Designing a minibinder for a Trichoderma NACHT-NTPase N-terminal domain

One leucine on the target sits where both helices of the starting binder come together, touched by side chains from each. It belongs to a Trichoderma protein, the NACHT-NTPase and P-loop NTPases N-terminal domain-containing protein, which we approach with a 78-residue minibinder. Every structure and every change in binding here is computed, not measured.

Target: MTNSLEILGAVETVLGLGSRLYKFFSDVKDAPEEVRQMCAQLQLLQKLFPEIARSTSELVHAMPLSLEIIFTCLKGCETEFNTLWLAVEPLRTEPGIIWGDVLNKIAASVKWVVKTEEFEKFTKNLETAKQTLALAMLLAGM

Starting binder: SSARALRAIIRALRRIIAIIARRRRDDDDDHDDDDDDKFFRKIRKVFVKAIKLAEKNGDQEFVDELKSLRREFEDIVR

That leucine is the target's L65. It lies in a largely nonpolar patch with I69, L135 and L139, bordered by polar residues such as E68, Q131 and T132. All mutations are in the binder, and each mutant is made from the best design so far and compared with it.

1. Q: Could R15Q give the binder a tighter predicted hold on the target? A: No, the hold stays similar. On helix 1, R15 rests against the target's T132. Glutamine keeps that contact and adds a hydrogen bond. Binder A12 also reaches T132, while binder I16 loses the target's A136, so gains and losses may cancel. The starting design stays.

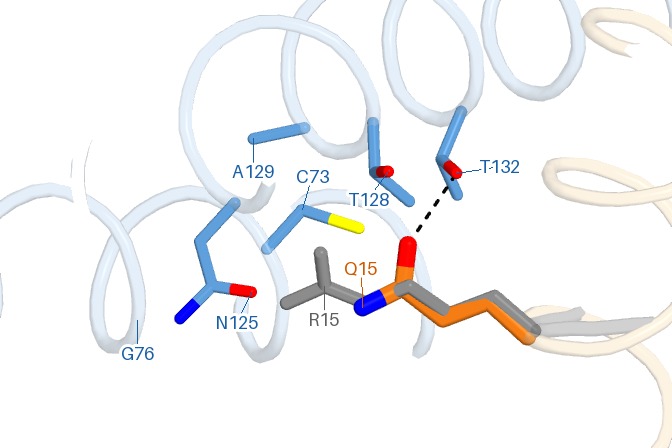
R15Q near the target's T128, A129 and T132, with the old side chain gray, the new one orange and target residues blue. Here and below, any dashes link polar atoms that lie close in one sampled model; the text follows the consensus of the predictions, so the two can differ.

2. Q: Does K42R compromise predicted binding? A: No, it's an improvement. On helix 2, K42 touches the target's M63 and L139 and hydrogen-bonds to the L139 backbone. Arginine gives up M63 but bonds to the backbones of both L139 and A140, and binder A12 gains the target's T132. Arginine's broad, donor-rich tip probably suits the carbonyls at the end of this target helix. K42R is carried forward.

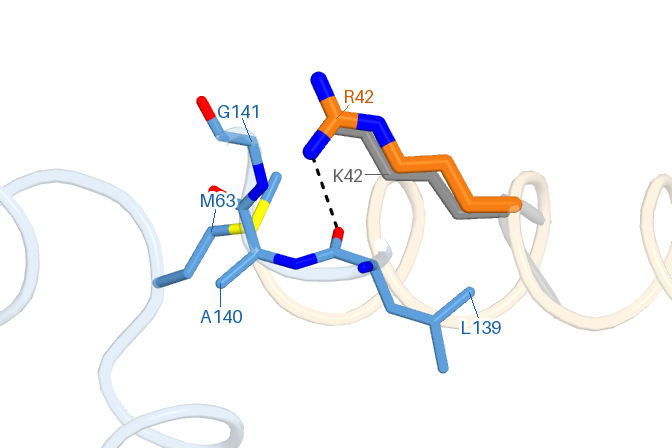
K42R beside the target's M63, L139, A140 and G141.

3. Q: Is L53A predicted to be affinity-enhancing, affinity-reducing or neutral? A: Neutral. Neither leucine nor alanine at this helix 2 position makes lasting contact with the target, which likely explains the indifference. L53 stays.

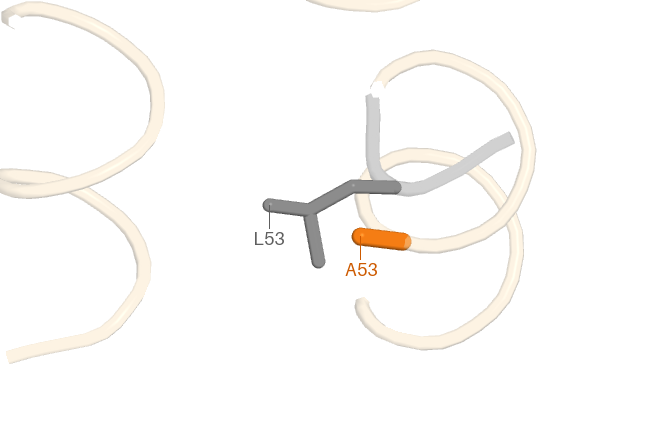
L53A, with no target residue close enough to draw.

4. Q: Does A12L hurt or help predicted binding? A: It hurts badly. A12, on helix 1, nestles against the target's Q131, T132 and L135. With leucine there, the binder has no reliable modelled placement. The helices probably sit too close here for anything much bigger than a methyl group. A12 stays.

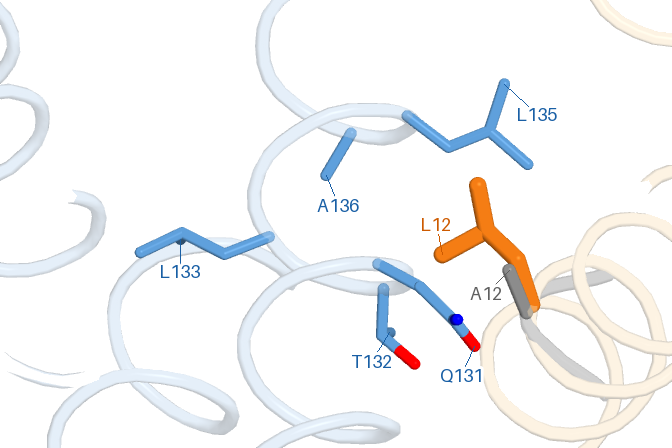
A12L laid onto the earlier design's pose, near the target's Q131, T132 and L135.

5. Q: Should the A12L, K38R mutant be considered a predicted downgrade? A: Yes, a steep one, with no dependable bound arrangement. K38, on helix 2, had touched the target's M63, and arginine preserves its charge. A12L alone already does comparable damage, so we learn only that K38R does not rescue it. Both are dropped.

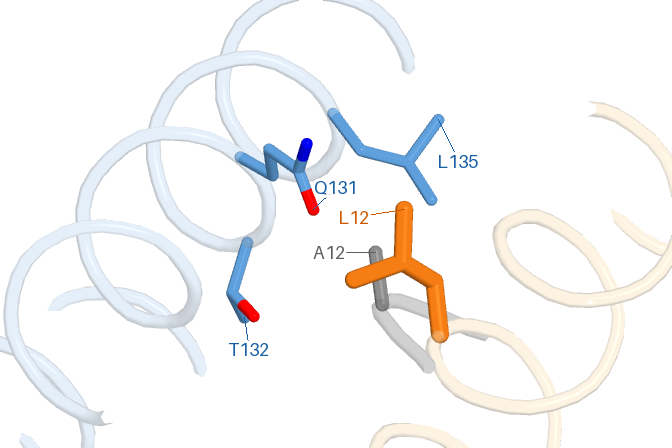
A12L with the target's Q131, T132 and L135.

6. Q: Could A12W tighten the modelled hold? A: No, the hold is far looser. Alanine's snug fit against the target's Q131, T132 and L135 gives way to an uncertain placement of the whole binder. Tryptophan is even bulkier than leucine, which supports the idea of a cramped spot. We keep alanine.

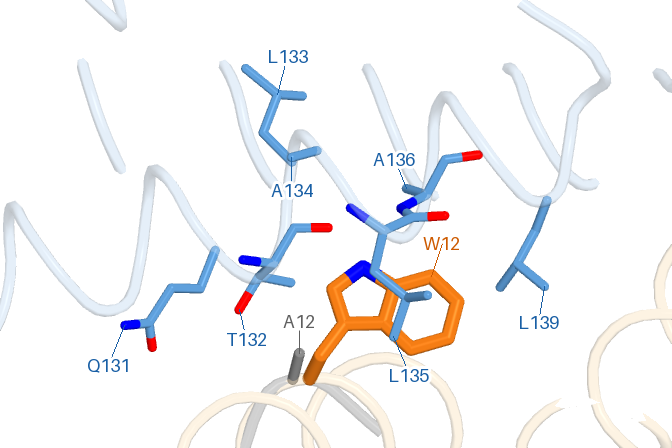
A12W overlaid on the earlier design's pose, among the target's Q131, T132, L135 and A136.

7. Q: Does F39Y compromise predicted binding relative to the best design so far? A: No, it improves it. F39, on helix 2, lies among the target's M63, L65, S66, I69 and L139. Tyrosine keeps all of these, and binder I16 now reaches L139. The added hydroxyl shows no hydrogen bond, so the gain may come from a subtle settling of the nonpolar patch. F39Y is carried forward.

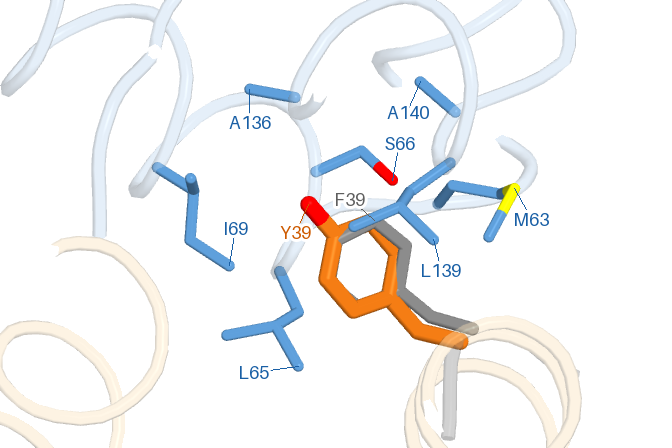
F39Y surrounded by the target's M63, L65, S66, I69 and L139.

8. Q: How does the Y39F, R42V mutant classify for predicted affinity? A: Strongly affinity-reducing, with no trustworthy placement on the target. Y39F merely restores the ring that mutant 2 carried, which points to R42V. Valine is short and has no side-chain donor, so it cannot replace arginine's bonds to the target's L139 and A140 backbone. Y39 and R42 stay.

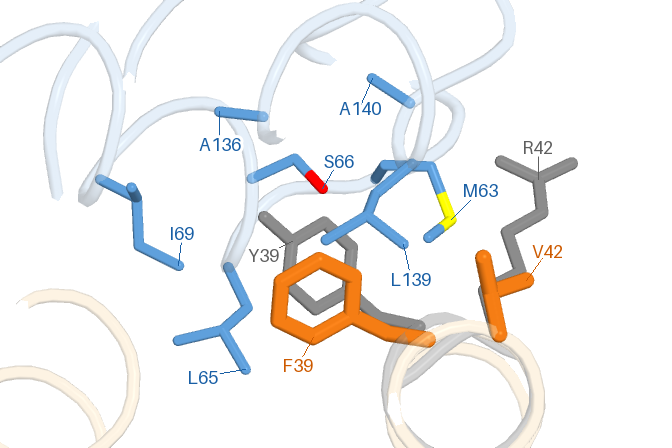
Y39F and R42V near the target's M63, L65, I69, L139 and A140.

9. Q: Does pairing A8L with V48A hurt or help predicted binding? A: It helps. On helix 1, A8 touches only the target's Q131, whereas leucine also reaches E127. Binder R4 gains a salt bridge to E127, and binder A12 picks up Q131. Position 48, on helix 2, has no stable target contact either way. The new contacts cluster around L8, but neither mutation is tested alone, so the credit belongs to the pair. Both are carried forward.

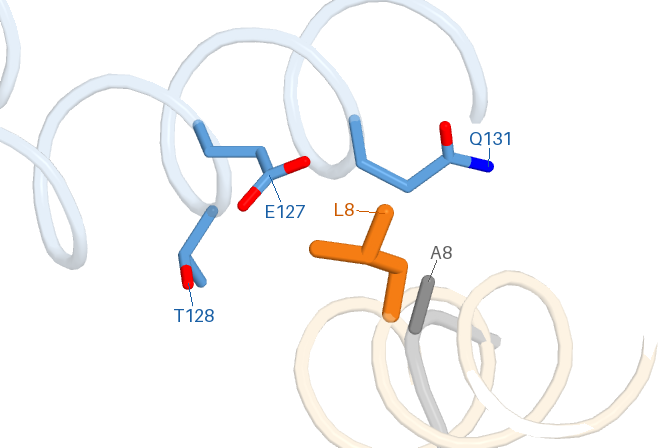
A8L beside the target's E127, T128 and Q131.

10. Q: Is the R4L, A12G mutant a predicted downgrade from the best design so far? A: Yes, a large one. Leucine cannot form R4's salt bridge and only grazes the target's E127. Glycine loses the target's Q131 and scarcely meets T132 and L135. Losing the charge pair, losing alanine's methyl and loosening the helix with glycine could all contribute. Neither mutation is kept.

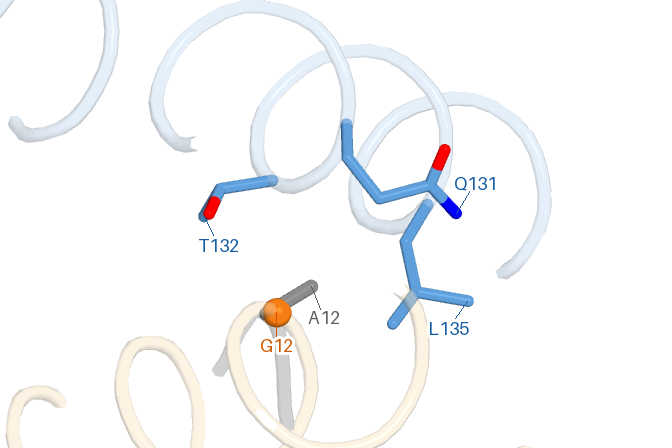
A12G facing the target's Q131, T132 and L135.

11. Q: Could R4H give a tighter predicted hold? A: No, it stays about the same. Near the start of helix 1, histidine replaces the salt bridge to the target's E127 with a hydrogen bond. A polar partner seems to be enough here. R4 stays.

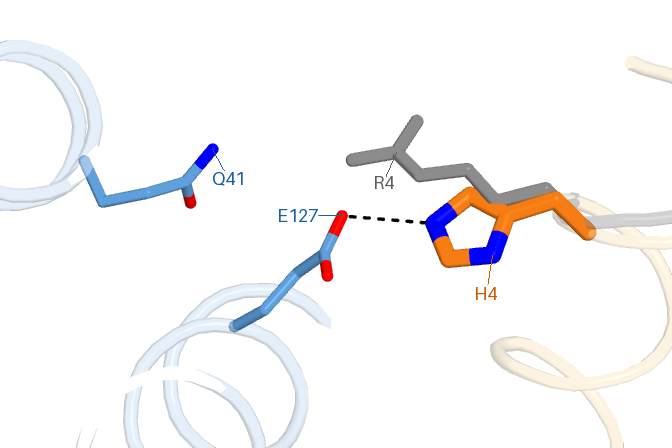
R4H with the target's Q41 and E127.

12. Q: Does R11S compromise modelled binding? A: No, it matches the best design so far. R11, on helix 1, leans on the target's T128, which the shorter serine hardly reaches. Binder A12 also loses the target's Q131. These contacts apparently contribute little. R11 stays.

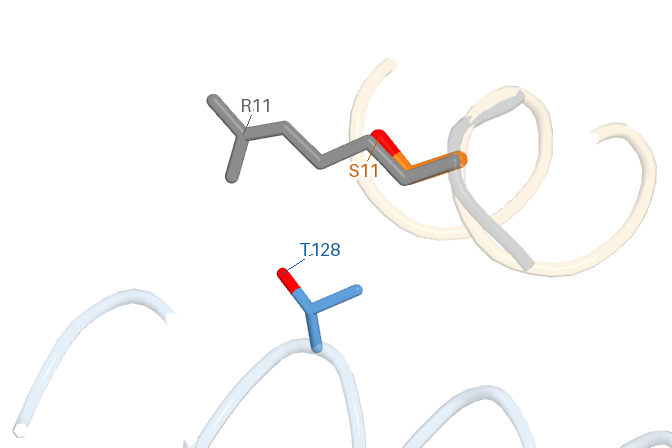
R11S next to the target's T128.

13. Q: Is R23W expected to enhance affinity, reduce it or be neutral? A: Neutral. Late in helix 1, R23 lies along the target's L65 and E68 and forms a salt bridge with E68. Tryptophan loses the bridge but still touches both, and spreads onto the target's M1 and P64. The wider contact may offset the lost charge pair. R23 stays.

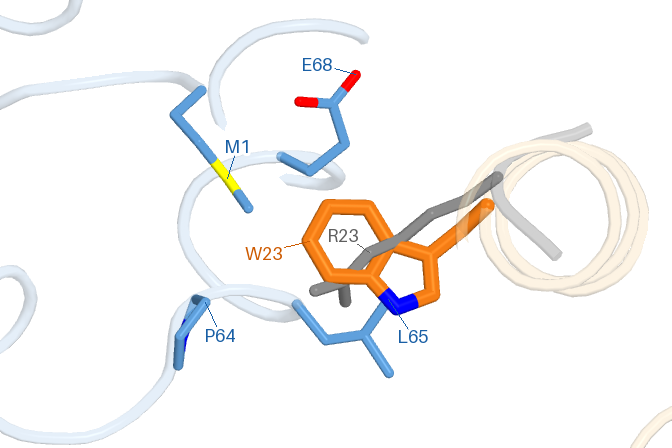
R23W near the target's M1, P64, L65 and E68.

14. Q: Does R15N hurt or help predicted binding? A: Neither. R15 now touches the target's T128 and T132. Asparagine loses T128 but hydrogen-bonds to T132, while binder I16 loses its own T132 contact. As with glutamine, a small polar amide appears to serve about as well as arginine. R15 stays.

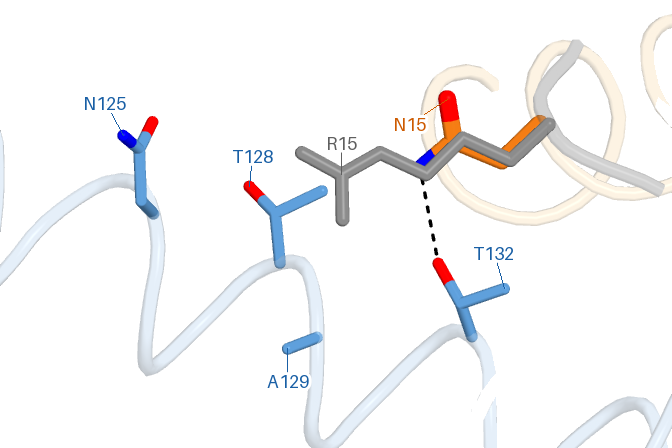
R15N among the target's N125, T128, A129 and T132.

15. Q: Should the I19V, D36P mutant count as a predicted downgrade? A: Yes, a severe one, and its position on the target becomes uncertain. I19, on helix 1, had covered the target's I69 and T72, and D36, on helix 2, had touched L65. Valine may leave a gap and proline may distort helix 2, but we cannot separate the two effects. Both are dropped.

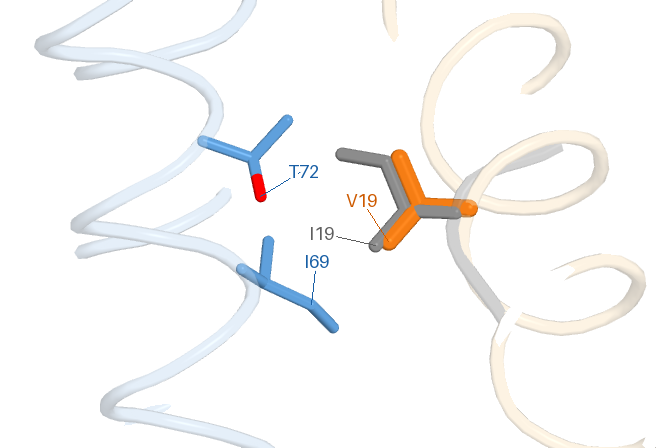
I19V laid onto the earlier design's pose, with the target's I69 and T72.

16. Q: Could I19F strengthen the predicted hold? A: No, it weakens it greatly. Isoleucine fits against the target's I69 and T72, but with phenylalanine no convincing bound arrangement emerges. Both side chains are nonpolar, so the ring's size and shape are the likely trouble. I19 stays.

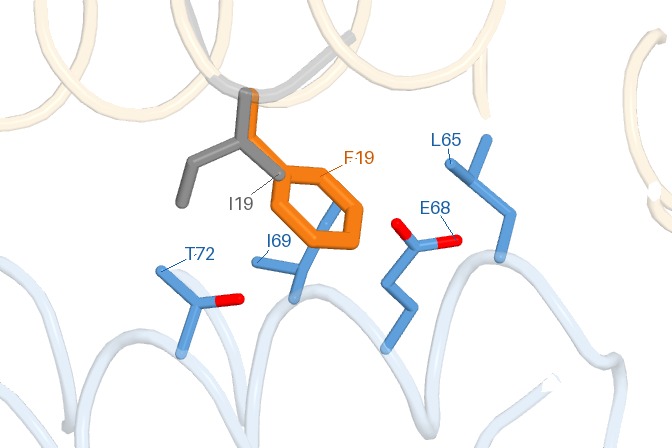
I19F overlaid on the earlier design's pose, near the target's L65, E68, I69 and T72.

17. Q: Do D36V and Y39W together compromise predicted binding? A: No, they match the best design so far. Valine keeps D36's contact with the target's L65. Tryptophan trades the target's M63 for A136 and A140 and hydrogen-bonds to S66. Binder D35 gains hydrogen bonds to the target's L65 and S66, but binder F40 and V46 lose the target's L65 and L135, respectively. The rearrangement seems to break even, and neither mutation is kept.

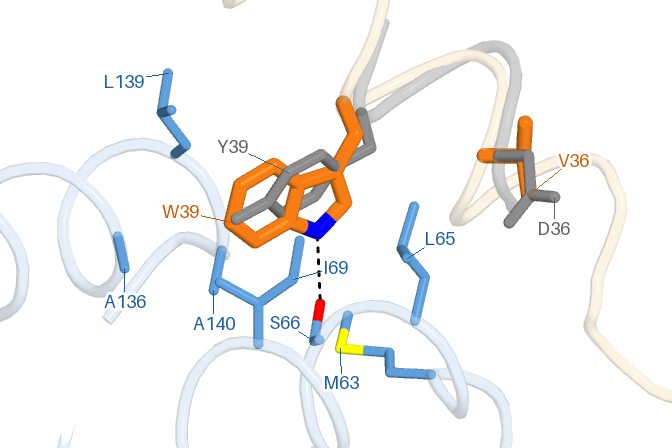
Y39W and D36V near the target's L65, S66, I69, A136, L139 and A140.

18. Q: How does D30Q classify for predicted affinity? A: Neutral. Position 30 lies in the loop between the binder's helices and makes no persistent target contact as either residue, so its charge probably matters little. D30 stays.

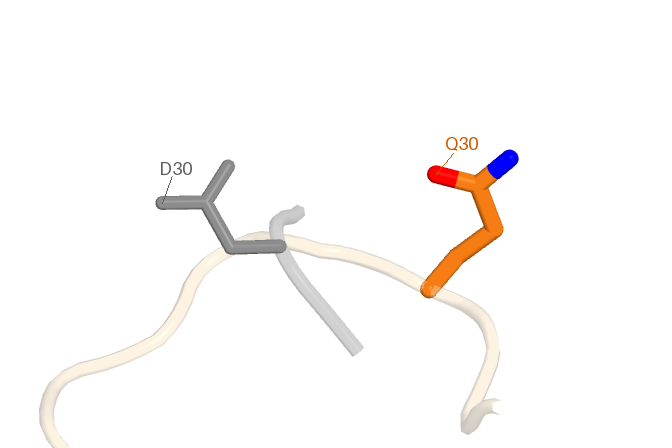
D30Q with the old binder laid onto the new pose and no target residue close enough to draw.

The best design overall is mutant 9, which carries A8L, F39Y, K42R and V48A. It is predicted to bind far better than the starting design, and its interface is modelled with confidence.

Final binder: SSARALRLIIRALRRIIAIIARRRRDDDDDHDDDDDDKYFRRIRKVFAKAIKLAEKNGDQEFVDELKSLRREFEDIVR

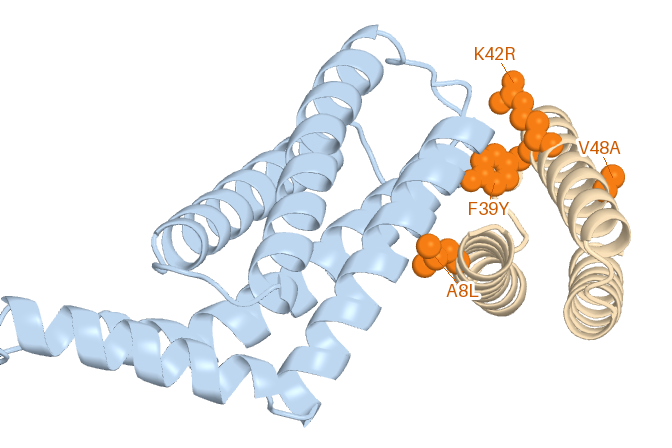
The whole final complex, with the target pale blue, the binder pale orange and side chains that differ from the start as orange spheres.

So what does this target want? The predictions favor a nonpolar core, with binder L13, I16, I19, I20, F40, I43 and V46 covering the target's L65, I69, L135 and L139. Position 39 suits an aromatic ring: tyrosine beats phenylalanine, and tryptophan is tolerated alongside D36V. Position 42 favors a long hydrogen-bond donor, best of all arginine, reaching the target's L139 backbone. Position 12 favors alanine and position 19 isoleucine. Leucine at 8, introduced with V48A, extends the interface to the target's E127.

The rim is more forgiving. Positions 4, 11 and 15 accept other polar side chains, and 23 accepts tryptophan, all without predicted gain. The predictions argue against extra bulk at 12, phenylalanine at 19, valine at 42, and the pairs R4L with A12G and I19V with D36P.